User: The target is the iron-sulfur subunit of ubiquinol-cytochrome c reductase from Flavobacteriaceae. Its site consists mainly of beta strands and adjoining loops.

Target sequence: MLRVSKGEFQQVKGEKQIERDFVVIQSHSMRYPIGIFKTQNSDYLASLMQCTHRGCELNIGGGIFNCPCHGSEFDPSGRVLEGLAEENLKSFEITADNENIYVHVS

Starting minibinder, 65 residues: DLIIRIHVSDNFYIEKENGEVSVHRNPGYPGPPLEEDEAKDIYEYLKEEYSEEIAEKFLELFKQQ

Predicted complex (target, then binder):
């Protein structure tokens, strides 16, 4: 279980705090990072950043997951949008308390 | 023990691990390059939030874009 502070989704700009839409985490025990998007309802969506086409590591740009190898794209929930990938990303269950979210990796 | 990666734009992110911060270009992002006015905003954010050293590293990477 990976613990992430909810504060990681806040950006300070001068004296203001601005919500950021996503954070990426990487455990040293895992080959791939996990992309965590925060929804408008303050729910969290965690997806493994491993492309389902051929296993290339994804990046995030333009608000979605992008595969640099063959151009596959996945939405913030990990669902396939475009490209050669035909399966959604592996997702992880998230629980939360007041200060942290917990990503349940198995 | 986690690396936390925070995107400051589509083109650049920072990584935080055990109090250490580093700046990186987002590899493989196919979109347009970062504009100068956006880079100025990011530089000031990094300087205020982290340090002038981190902001200068960002600027070095931006100029190589």

How do the two meet?

Reply: The binder's first strand forms backbone hydrogen bonds with target Val24 and Gln26, with its loops, second strand and first helix adding contacts. All structures and binding effects discussed here are computed, and none is measured. Each variant is compared with the incumbent, the best design so far.

User: What do the replacements D1N and I6D do?

Reply: Together they are predicted to be harmful. Binder position 1 only grazes the target either way. On the first strand, Asp6 rests against target Arg20 as isoleucine does and adds a salt bridge, but binder His7 loses its packing on target Ile60. A new charge pair does not guarantee a gain.

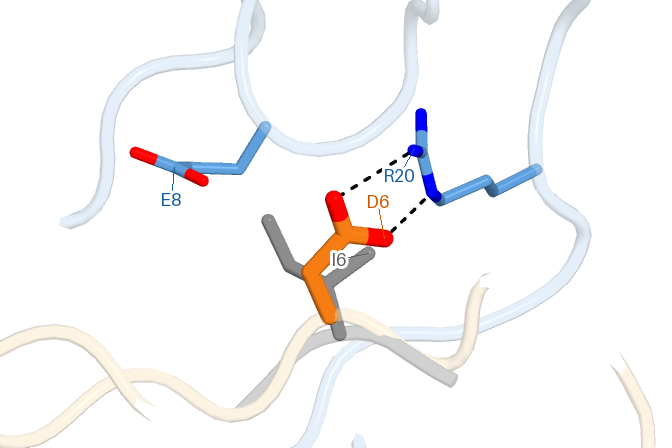
I6D beside target Glu8 and Arg20, with the old side chain gray, the new one orange and target residues blue. In every panel, a dashed line is a polar contact in that particular model; the text follows the consensus of the predictions, so the two can differ.

User: What about D10N with N26L?

Reply: This variant is predicted to be harmful. In the binder's loops, Asn10 gives up aspartate's packing on target Gly61 and hydrogen bond to the Gly62 backbone. Leucine's side chain cannot replace Asn26's bond to the target Ile60 backbone. This stretch of target backbone probably needs well-matched polar partners.

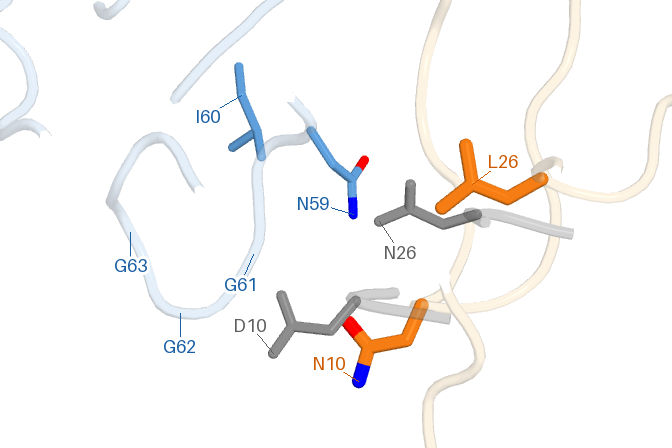
D10N and N26L near target Asn59 through Gly63.

User: And L2V with I3T?

Reply: The pair is predicted to be harmful. Binder Val2 still meets target Leu2 and Ser27, and adds Gln26. Binder Thr3 keeps the backbone pairing with target Gln26 but lacks isoleucine's packing on Gln26 and His28, perhaps because it is too small.

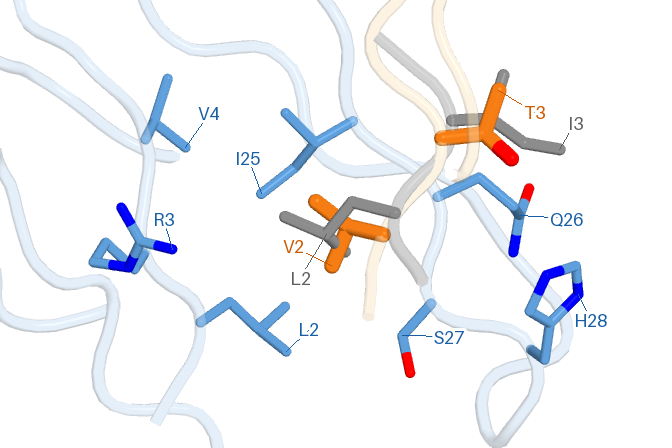
L2V and I3T with target Leu2, Gln26, Ser27 and His28.

User: How do E17K and E49I fare?

Reply: They are predicted to be harmless, with no real gain, so the incumbent stays. On the second strand, Lys17 loses glutamate's hydrogen bond to target His28. In the helix, Ile49 gains contact with target Val12 while binder Tyr45 loses it. Gains and losses may cancel.

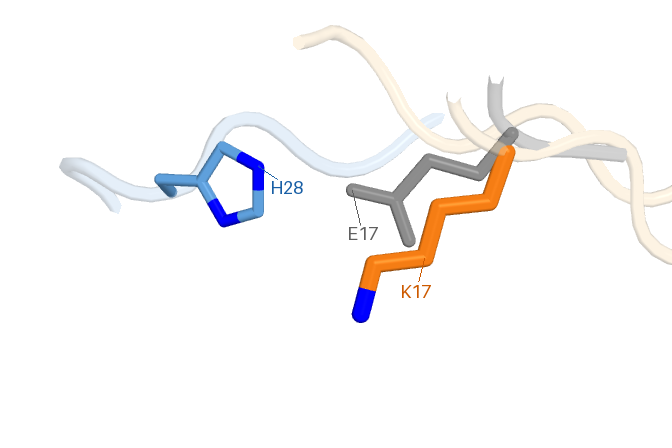
E17K beside target His28.

User: What happens with R5Y and E17D?

Reply: The prediction is a harmless change, about level with the incumbent, and it is not kept. Binder Tyr5 preserves arginine's backbone pairing and packing with target Val24 and adds a hydrogen bond to Gln26. The shorter Asp17 still bonds to target His28, so both replacements seem to cover the old roles.

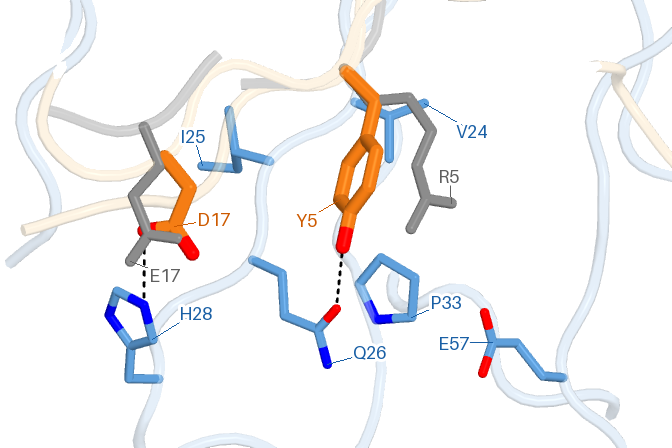
R5Y and E17D near target Val24, Gln26 and His28.

User: What about D1S with I6Q?

Reply: This pair is predicted to be helpful, and the variant becomes the incumbent. Binder Ser1 only brushes target His28. Binder Gln6 keeps the packing on target Arg20 and adds hydrogen bonds to both the backbone and side chain of target Glu8. A long, neutral amide plausibly suits this spot between opposite charges, though its effect is not separated from Ser1's.

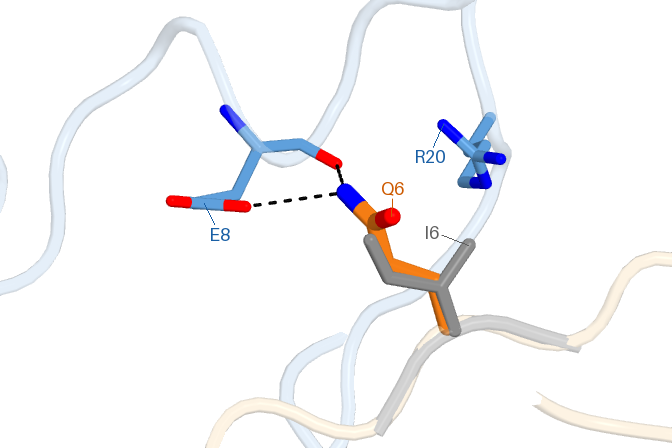
I6Q with target Glu8 and Arg20.

User: And H7F with V8E?

Reply: These are predicted to be helpful, and both carry forward. On the first strand, His7 lies against target Phe22 and Ile60, whereas Phe7 covers Phe22 and Val24 and makes a backbone hydrogen bond to target Arg20. Binder Val8 has no lasting contact, but glutamate there forms a hydrogen bond to target Gln11 and a salt bridge with Arg20. Either the nonpolar fit or the polar pairing could supply the gain.

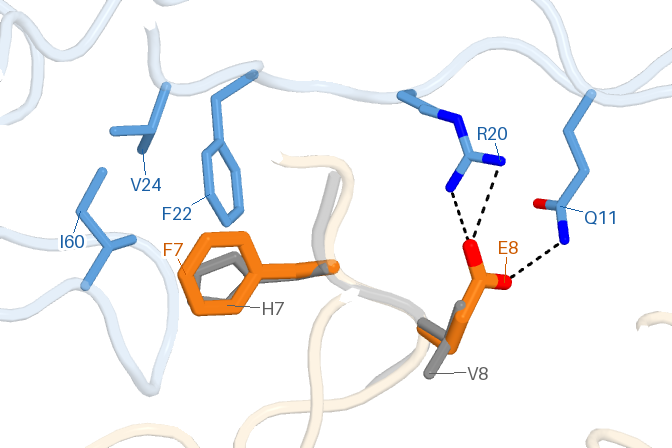
H7F and V8E among target Gln11, Arg20, Phe22, Val24 and Ile60.

User: What do I3E and R5E do?

Reply: They are predicted to be very harmful. No reliable binding arrangement emerges, so there are no new contacts to read. In the incumbent, Ile3 lies against target Gln26 and His28, and Arg5 against target Val24. Two carboxylates probably serve this closely packed strand poorly.

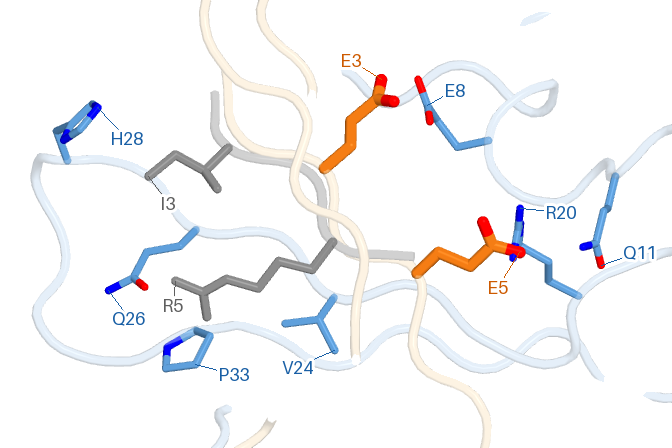
I3E and R5E laid onto the incumbent's pose, near target Val24, Gln26 and His28.

User: How about L2Q with Q6K?

Reply: The predicted effect is very harmful. Binder Gln2 trades leucine's packing on target Leu2, Ile25 and Ser27 for a hydrogen bond to the target Arg3 backbone. Binder Lys6 trades glutamine's hydrogen bonds to target Glu8 for a salt bridge. The new polar links apparently fail to repay those losses.

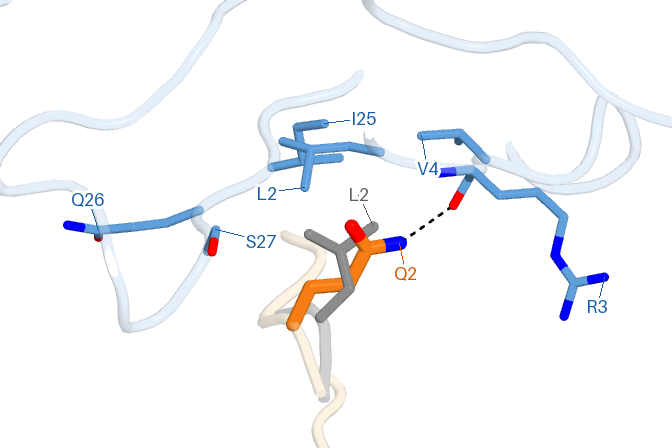
L2Q near target Leu2, Arg3, Ile25 and Ser27.

User: And Q6R with E49D?

Reply: This variant is predicted to be harmful. Binder Arg6 bonds to target Gln11, but loses the hydrogen bonds to target Glu8 and brings positive charge near target Arg20, which may repel it. Binder position 49, previously without a steady partner, gains a salt bridge to target Lys13, seemingly too little to compensate.

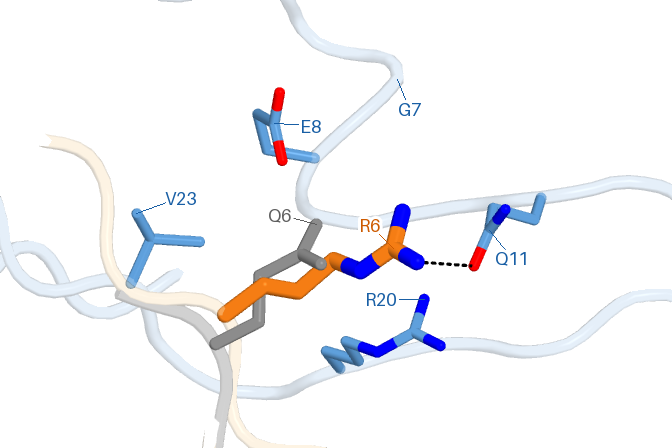
Q6R among target Glu8, Gln11 and Arg20.

User: What comes of Q6N and N26T?

Reply: Together they are predicted to be harmful. Binder Asn6 still touches target Arg20 but no longer bonds to target Glu8, probably because it is one carbon shorter than glutamine. Binder Thr26 rests on target Asn59 instead of bonding to the Ile60 backbone. Either loss could matter.

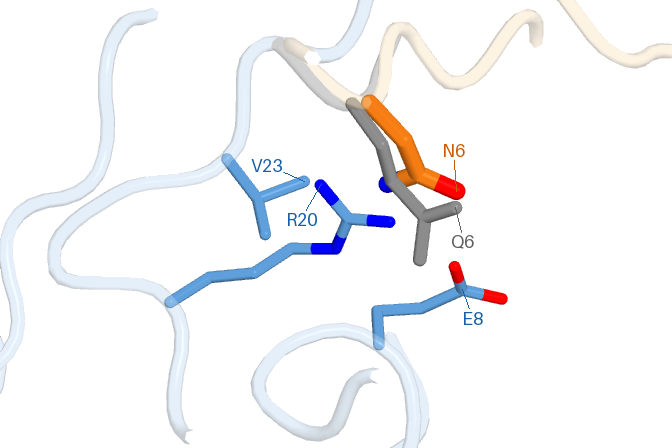
Q6N with target Glu8, Arg20 and Val23.

User: What happens with I4N and Q6R?

Reply: These replacements are predicted to be very harmful. The variant finds no trustworthy position on the target, so its contacts are unknown. In the incumbent, binder Ile4 sits against target Glu8 and Ile25, and binder Gln6 hydrogen-bonds to that same glutamate. Q6R does less predicted harm when paired with E49D, which suggests, without proving, that losing the nonpolar side chain at position 4 adds to the damage.

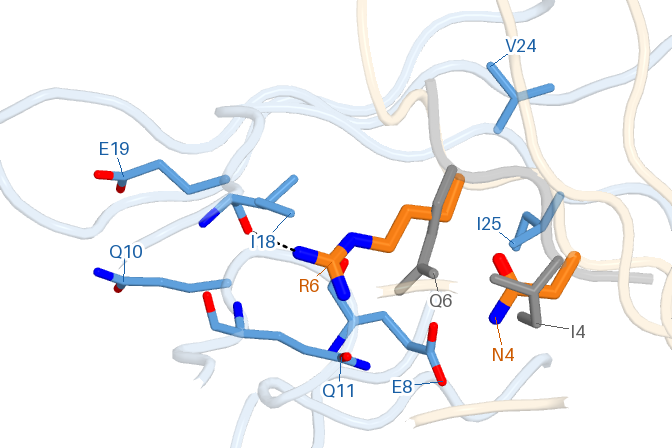
I4N and Q6R with target Glu8, Gln11, Val24 and Ile25.

User: What about P27E with D41E?

Reply: The pair is predicted to be helpful and joins the incumbent. In the loop, binder Glu27 makes a backbone hydrogen bond to target Asn59 as proline does, and helix position 41 has no steady contact before or after. These contacts do not explain the gain.

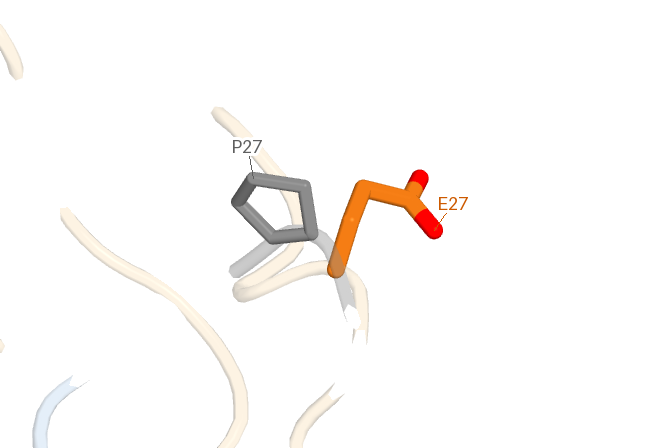
P27E, with no target residue close enough to draw.

User: How do R5E and Y29M fare?

Reply: They are predicted to be very harmful, and the binder sits differently. Binder Arg5 pairs with target Val24 and, in this incumbent, forms a salt bridge with target Glu57; Glu5 meets target His28 instead. Loop residue 29 leaves target Gly61 for a backbone hydrogen bond to target Arg3. Repulsion from Glu57 may contribute, as may losing the tyrosine ring.

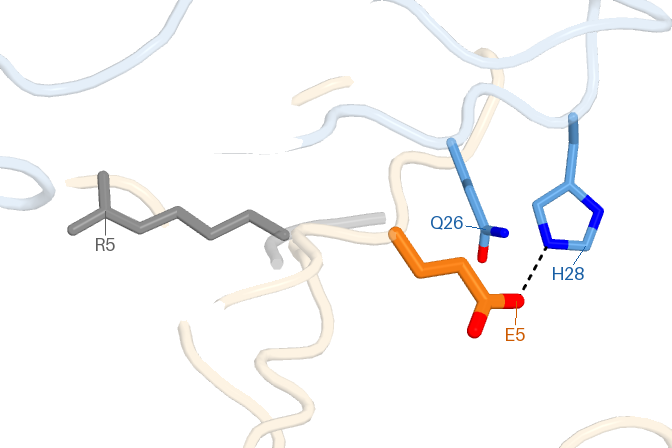
R5E near target Gln26 and His28, with the incumbent laid onto the variant's pose.

User: And R5I with Y29Q?

Reply: This variant is predicted to be very harmful, with no dependable placement on the target. Isoleucine cannot make Arg5's salt bridge to target Glu57, and glutamine lacks the ring that Tyr29 lays on target Gly61. Since tyrosine is tolerated at position 5 in an earlier variant, lost charge may not be the whole explanation.

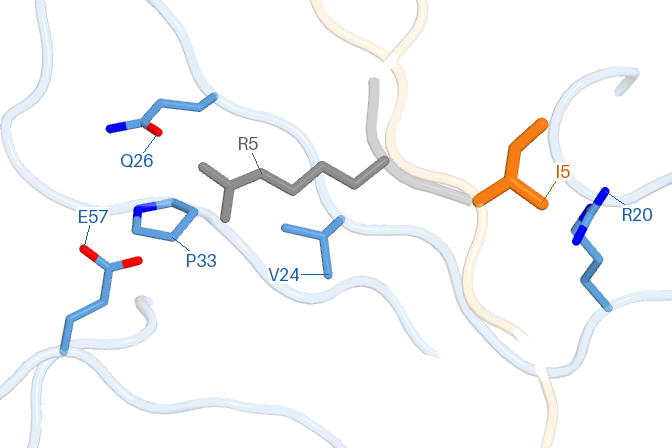
R5I laid onto the incumbent's pose, near target Val24, Gln26 and Glu57.

User: What do E17G and E27D do?

Reply: The combination is predicted to be harmful. Binder Gly17 has no side chain to bond with or lean on target His28, and Asp27 loses the backbone hydrogen bond to target Asn59. Binder Ile3 also loses its packing on target Gln26 and His28, suggesting that neighbouring contacts support each other.

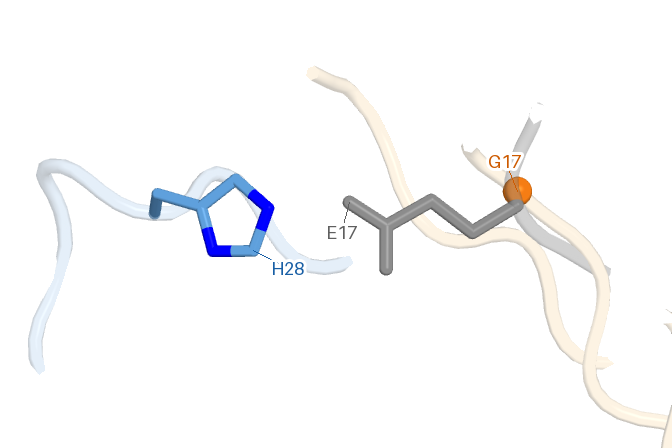
E17G beside target His28.

User: Which design is best overall, and what does this target want?

Reply: The best carries D1S, I6Q, H7F, V8E, P27E and D41E. It is predicted to be far better than the start, with a confidently modelled interface.

Final sequence: SLIIRQFESDNFYIEKENGEVSVHRNEGYPGPPLEEDEAKEIYEYLKEEYSEEIAEKFLELFKQQ

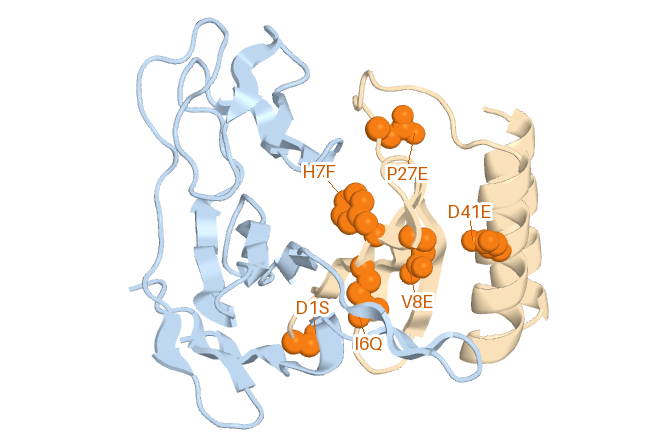
The final complex, with the target pale blue, the binder pale orange and side chains that differ from the start as orange spheres.

The predictions favor a first strand paired with target Val24 and Gln26, with nonpolar side chains at binder positions 2 to 4 and arginine, or possibly tyrosine, at 5. They favor glutamine at 6 to reach target Glu8, and phenylalanine at 7 on target Phe22 and Val24 together with glutamate at 8 facing target Gln11 and Arg20. Around that strand, they favor an acid at binder position 17 for target His28, and binder Asp10, Asn26 and Tyr29 along target Ile60 to Gly62.

Since the replacements come in pairs, individual blame is uncertain. Still, the predictions argue against acids at binder positions 3 and 5, charged or shorter polar residues at 6, and trading nonpolar packing for an isolated polar contact.